Target, a DUF2007 domain-containing protein from Bacteroidota: MKEDWVKVFESREILKTKLVEDALKQQGVESHILERPDSAIPSLGAATLYAPQDKAQKALEIIRTIDFSAVEED

Starting antibody Fv, numbered sequentially along each chain: VH: QVQLVQSGAEVKKPGASVKVSCKASGYIMNSDVFHWVRQAPGQGLEWMGRILLLGADTKYAPRLQDRVTMTRDTSTSTVYMELSSLRSEDTAVYYCARHDVVTYDFYWGQGTTVTVSS VL: DVVMTQSPLSLPVTLGQPASISCKSSQSVVYTNGINYLHWFQQRPGQSPRRLIYKASNRDSGVPDRFSGSGSGTDFTLKISRVEAEDVGVYYCMQNVNARATFGQGTRLEIK

Every structure here was predicted, and every binding outcome was inferred from those structures rather than measured.

## Heavy L54F

Heavy L54, in CDR-H2, rested against helical target residues L15, K18 and L19. All told, the L54F mutant was predicted to bind more weakly than the starting design, which remained the template for further edits. Its pose was uncertain, but the ring may have been too bulky for this patch.

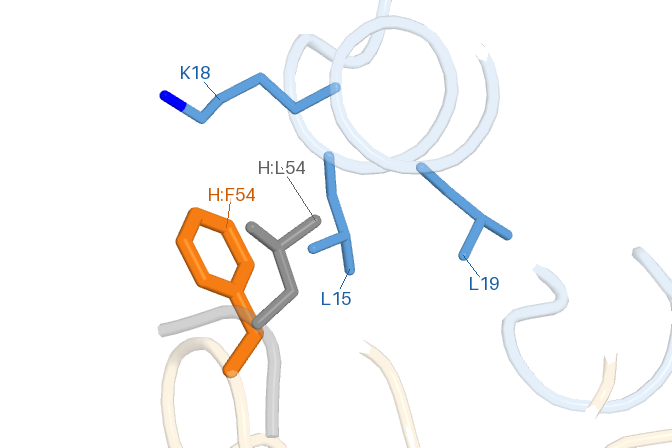
Heavy L54F beside target L15, K18 and L19, with the old side chain gray, the new one orange and target residues blue. These views use one predicted model apiece and draw its polar contacts as dashes; only those that persist from model to model count as bonds in the text.

## Light K55S

Light K55, in CDR-L2, formed a salt bridge with target loop residue D67. With K55S, the mutant was modelled as a far looser binder than the template. No reliable pose emerged, but a short, neutral serine presumably could not replace the charge pairing.

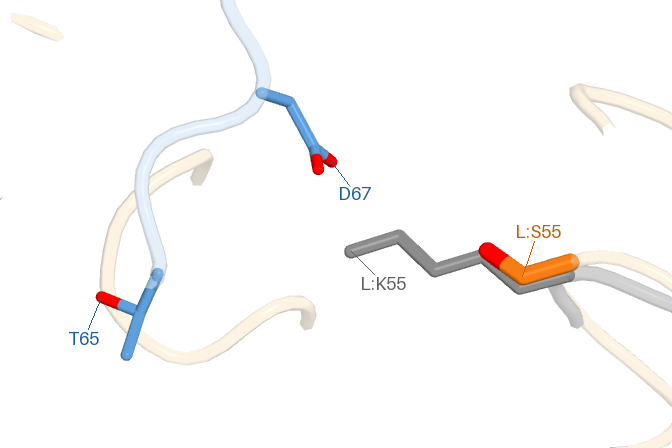
Light K55S, overlaid on the template's pose, near target T65 and D67.

## Heavy V102I

Heavy V102, in CDR-H3, touched target A23. For the V102I mutant, predicted binding persisted essentially unchanged, and the template kept valine. Isoleucine still met target A23, so its extra carbon seemed to add little. Elsewhere, heavy K59 gained packing against target E73, while heavy N30 lost contact with target D22.

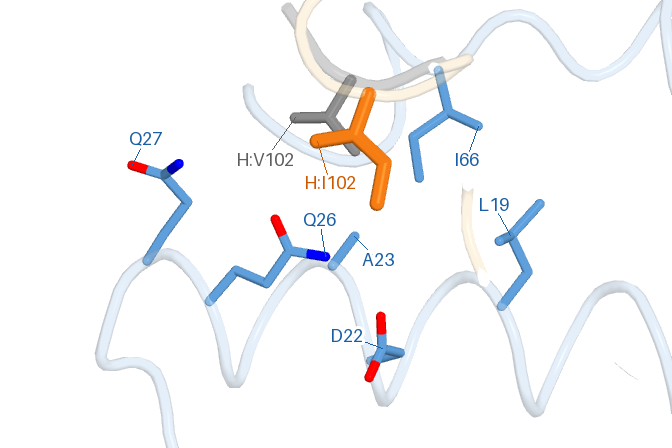
Heavy V102I near target A23, Q26 and Q27.

## Light R100Y

Light R100, in CDR-L3, made a salt bridge with target D74. Given R100Y, binding was expected to diminish. The mutant could not be placed with confidence, although losing the positive charge beside the target's acidic end was a likely cause.

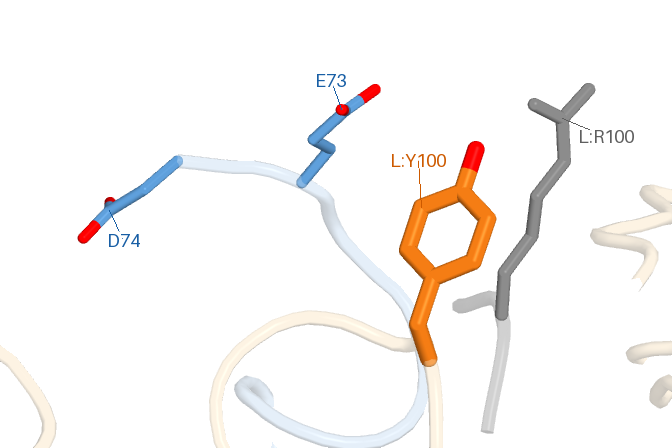
Light R100Y beside target E73 and D74.

## Heavy D100N

Heavy D100, in CDR-H3, had no consistent contact with the target. Overall, the D100N mutant was predicted to bind more strongly, and it became the template. Asparagine made no stable contact either, so contacts did not explain the gain. Removing a negative charge may have helped against an acidic target surface.

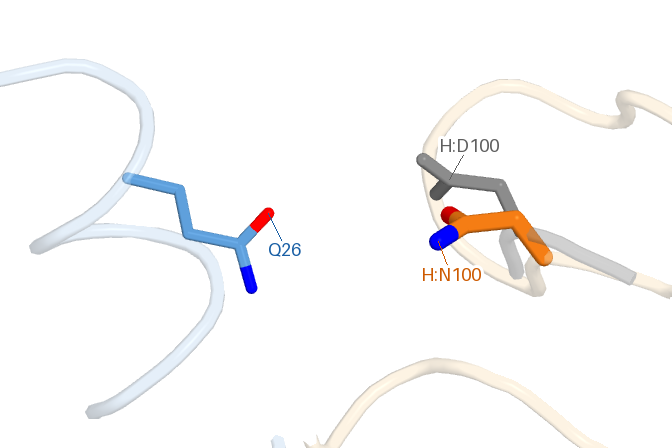
Heavy D100N near target Q26.

## Heavy V101L

Heavy V101, in CDR-H3, lay against target L19 and D67 and shared a backbone hydrogen bond with the latter. The V101L edit produced a tighter predicted binder than the template and was carried forward.

Leucine kept both interactions with target D67 and touched target A70 instead of L19. Light N98 now met target E72 and D74, and light A99 replaced heavy L52 against target V71. Heavy D57 no longer sat near the like charge of target E73, though heavy H99 lost its hydrogen bond to target D67. The longer side chain may have settled the target's end against CDR-L3.

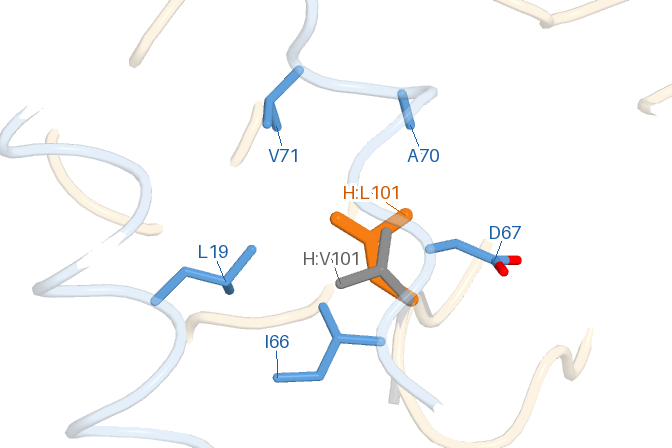
Heavy V101L among target L19, D67, A70 and V71.

## Light A99F

Light A99, in CDR-L3, made backbone hydrogen bonds with target S69 and E72 and touched target V71. For the A99F mutant, predicted binding deteriorated sharply. Phenylalanine contacted only target D74, and light N98 lost its packing. The ring probably prevented the backbones from approaching closely, a loss that new CDR-H3 contacts did not offset.

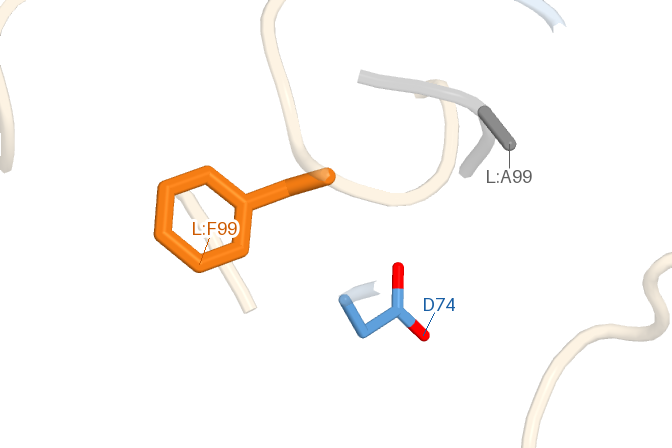
Light A99F near target D74, with the template overlaid on the mutant's pose.

## Heavy L101I

Heavy L101 touched target D67 and A70 and bonded to the D67 backbone. Given L101I, weaker binding was expected. Isoleucine kept the D67 interactions but met target L19 and I66 instead of A70. Several surrounding contacts reverted to those seen with valine, including the loss of light N98 packing. This suggested that branching next to the backbone, shared by valine and isoleucine, fitted less well.

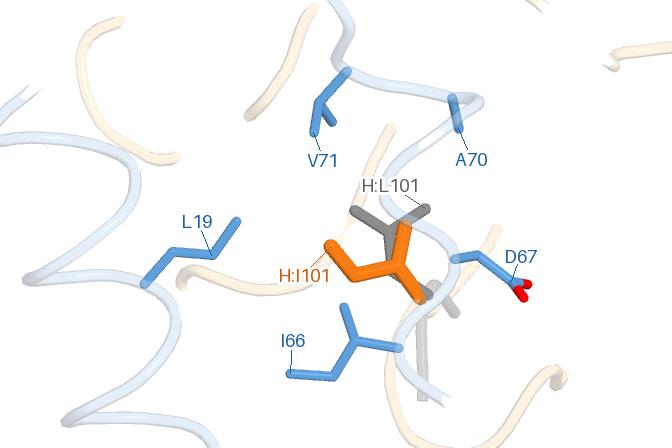
Heavy L101I among target L19, I66, D67 and A70.

## Light N98D

Light N98, in CDR-L3, sat against target E72 and D74. All told, the N98D mutant bound more weakly in the prediction. Aspartate lost that packing and placed a negative charge near target D74, making repulsion the likely reason.

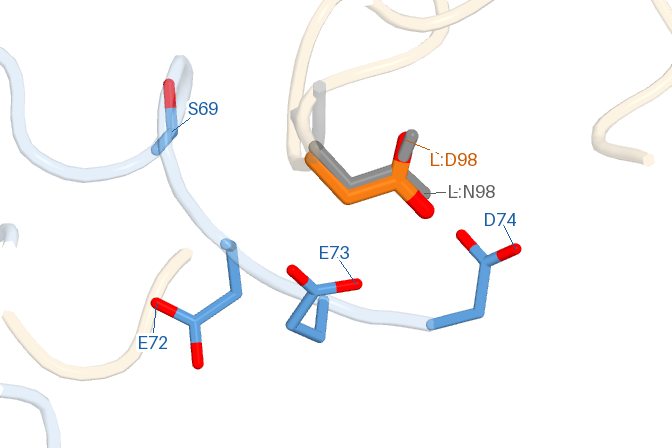
Light N98D beside target E72, E73 and D74.

## Heavy L54H

Heavy L54 still covered target L15, K18 and L19. With L54H, the mutant was computed to be a much looser binder than the template. Histidine retained only target L15, while heavy L101 lost target A70 and light N98 lost its packing. Together with L54F, this suggested that the patch preferred an aliphatic side chain to a ring, especially a polar one.

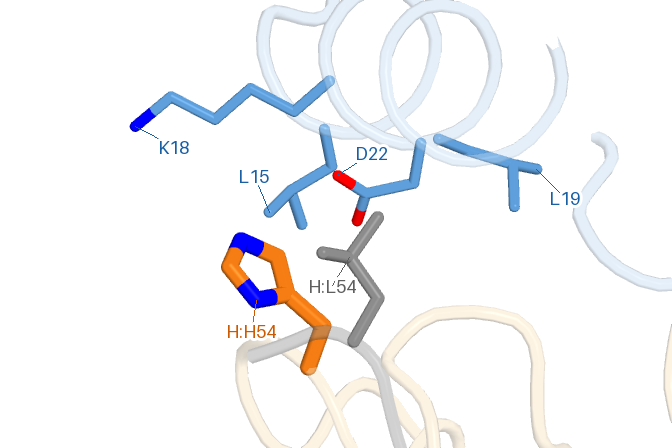
Heavy L54H beside target L15, K18, L19 and D22.

## Light Y37W

Light Y37, in CDR-L1, hydrogen-bonded to target D67 and leaned on both it and target S69. For the Y37W mutant, modelled binding deteriorated. Tryptophan kept the packing, but the hydrogen bond and the light K55 salt bridge disappeared. The larger ring, lacking a hydroxyl, probably disturbed the polar network around target D67, despite added CDR-H3 packing against target L19 and A23.

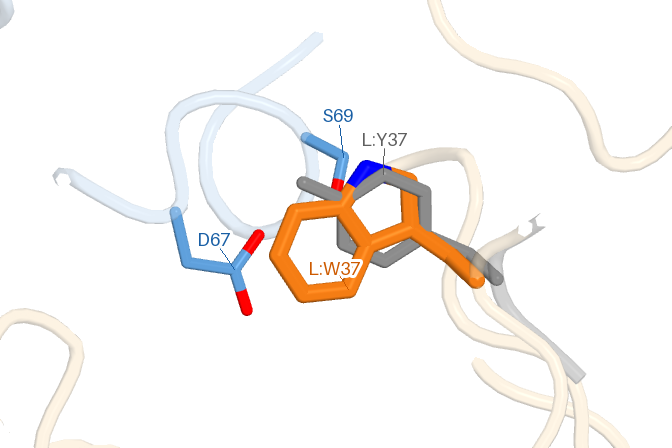
Light Y37W beside target D67 and S69.

## Light R100N

Light R100 was still paired with the charge of target D74. Given R100N, the expected binding was diminished. Asparagine only grazed that aspartate. As with tyrosine, a neutral side chain apparently could not substitute for the salt bridge.

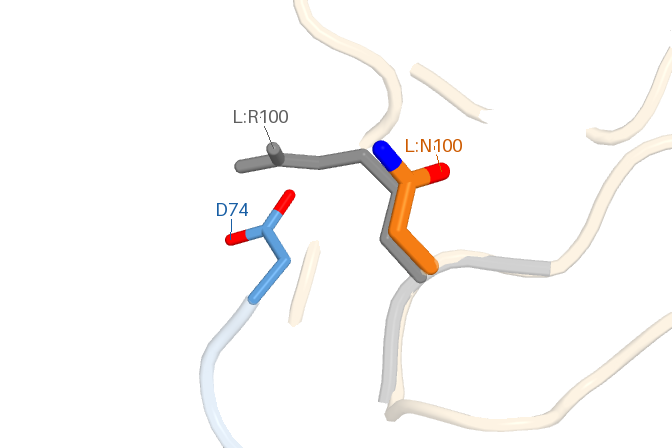
Light R100N near target D74.

## Heavy L101G

Heavy L101 supplied both a backbone bond to target D67 and packing against target D67 and A70. Overall, the L101G mutant was predicted to bind far more weakly. Glycine kept only the bond, and packing also lapsed between heavy Y104 and target T65 and between light A99 and target V71. The leucine side chain therefore seemed to support neighbouring contacts too.

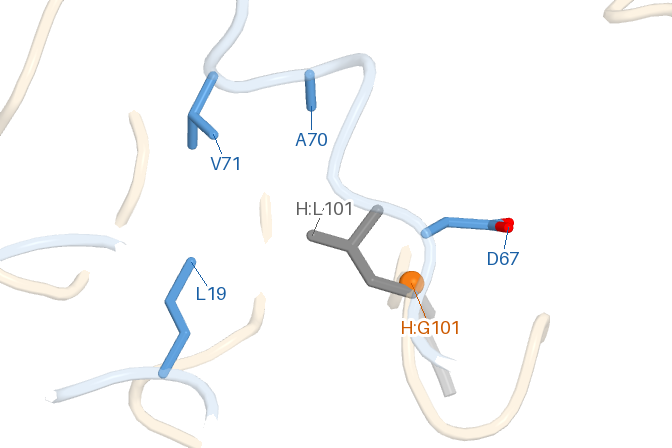
Heavy L101G among target L19, D67, A70 and V71.

## Heavy L101R

The L101R edit put arginine where heavy L101 had met target D67 and A70. The result was a far looser predicted binder than the template. Arginine kept leucine's contacts and added target L19, but light N98 lost target E72 and light A99 lost target V71. Contacts alone hardly explained so large a drop, which may have reflected burying a charge without a salt bridge.

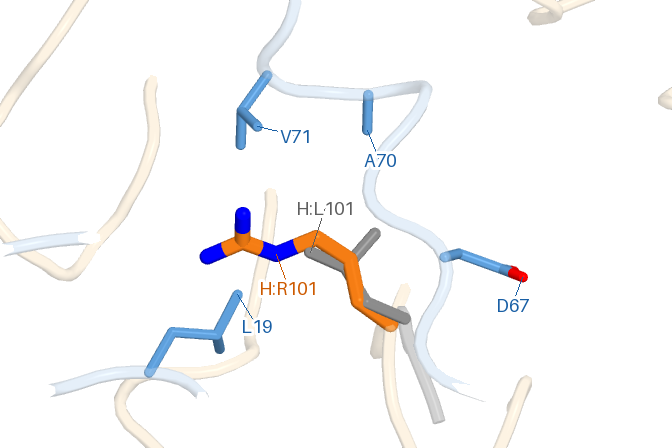
Heavy L101R among target L19, D67, A70 and V71.

## Heavy L101E

Glutamate next replaced heavy L101, beside target D67 and A70. For the L101E mutant, computed binding deteriorated greatly. There was no dependable pose, but an acid was plausibly ill suited to a partly hydrophobic site next to an aspartate.

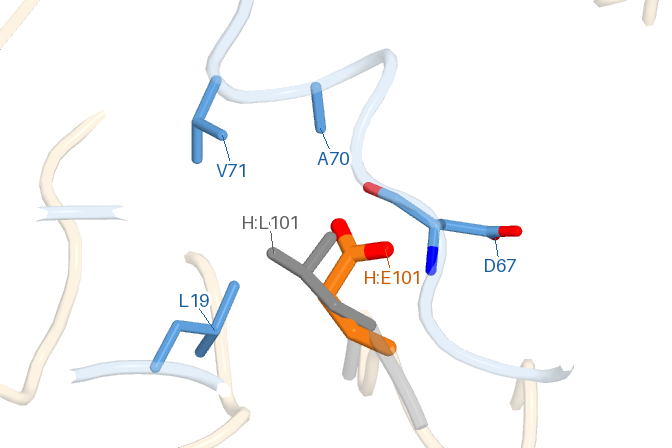
Heavy L101E, overlaid on the template's pose, among target L19, D67, A70 and V71.

## Light V97L

Light V97, in CDR-L3, only brushed target S69. Given V97L, binding was expected to weaken. Leucine made equally little contact. Light N98 and A99 gained contacts with target S69 and A70, respectively, but heavy Y104 lost its hold on target T65 and light K55 lost its salt bridge. The extra bulk may have acted indirectly by shifting the interface.

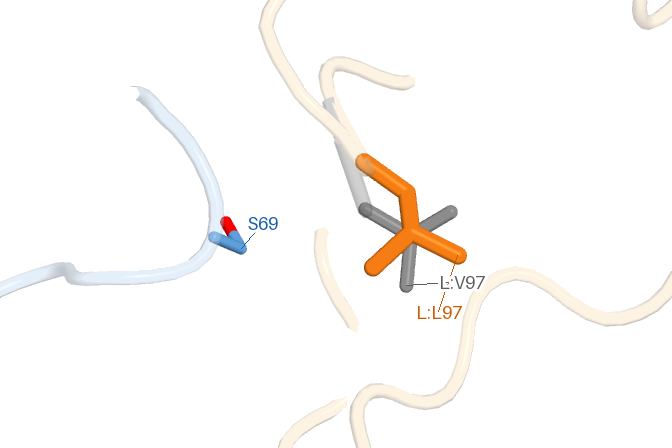
Light V97L near target S69.

## Heavy S31T

Heavy S31, in CDR-H1, made only glancing contact with target L19 and Q26 in the template. All told, the S31T mutant was predicted to bind more strongly, and the edit was kept. Threonine nestled against target D22 and A23 and hydrogen-bonded to target Q26. Heavy H99 and N100 gained hydrogen bonds to target D67 and Q26, respectively, and heavy L101 reached target L19. The added methyl probably improved the fit against the helix while preserving a hydroxyl for bonding.

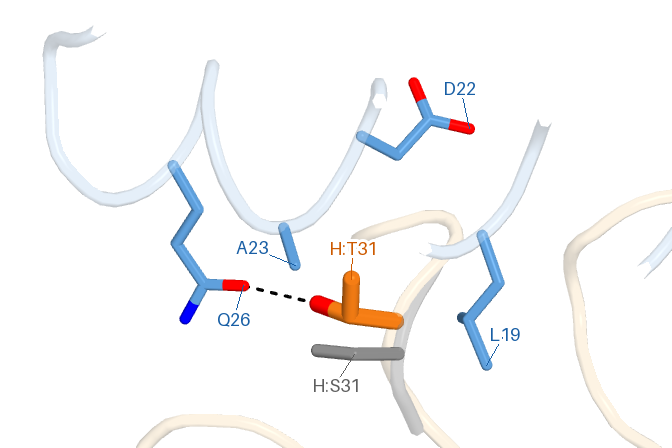
Heavy S31T beside target L19, D22, A23 and Q26.

## Final design and target preferences

The best design carried heavy S31T, D100N and V101L and was predicted to bind far better than the start.

Final sequence: VH: QVQLVQSGAEVKKPGASVKVSCKASGYIMNTDVFHWVRQAPGQGLEWMGRILLLGADTKYAPRLQDRVTMTRDTSTSTVYMELSSLRSEDTAVYYCARHNLVTYDFYWGQGTTVTVSS VL: DVVMTQSPLSLPVTLGQPASISCKSSQSVVYTNGINYLHWFQQRPGQSPRRLIYKASNRDSGVPDRFSGSGSGTDFTLKISRVEAEDVGVYYCMQNVNARATFGQGTRLEIK

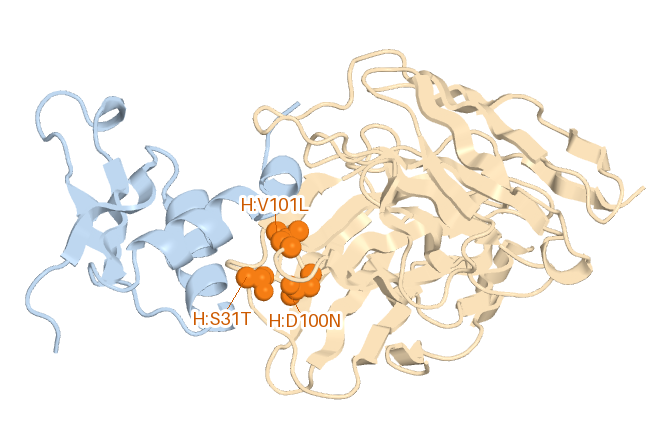
The final complex, with the target pale blue, the binder pale orange and side chains that differ from the start as orange spheres.

Along the target helix from L15 to Q27, the predictions favored leucine at heavy 54 and threonine at heavy 31, with neutral asparagine at heavy 100 near target Q26. Heavy 102 accepted valine or isoleucine. Around target D67, they favored leucine at heavy 101 for packing, tyrosine at light 37 for hydrogen bonding and lysine at light 55 for charge pairing. The target's acidic end was best served by arginine at light 100, neutral asparagine at light 98 and a small alanine at light 99 that let the backbones meet.

The predictions argued against rings at heavy 54, extra bulk at light 37, 97 or 99, acids at heavy 100 or light 98, and loss of the positive charge at light 55 or 100. At heavy 101, branching next to the backbone was disfavored, and adding either charge or removing the side chain was much more so.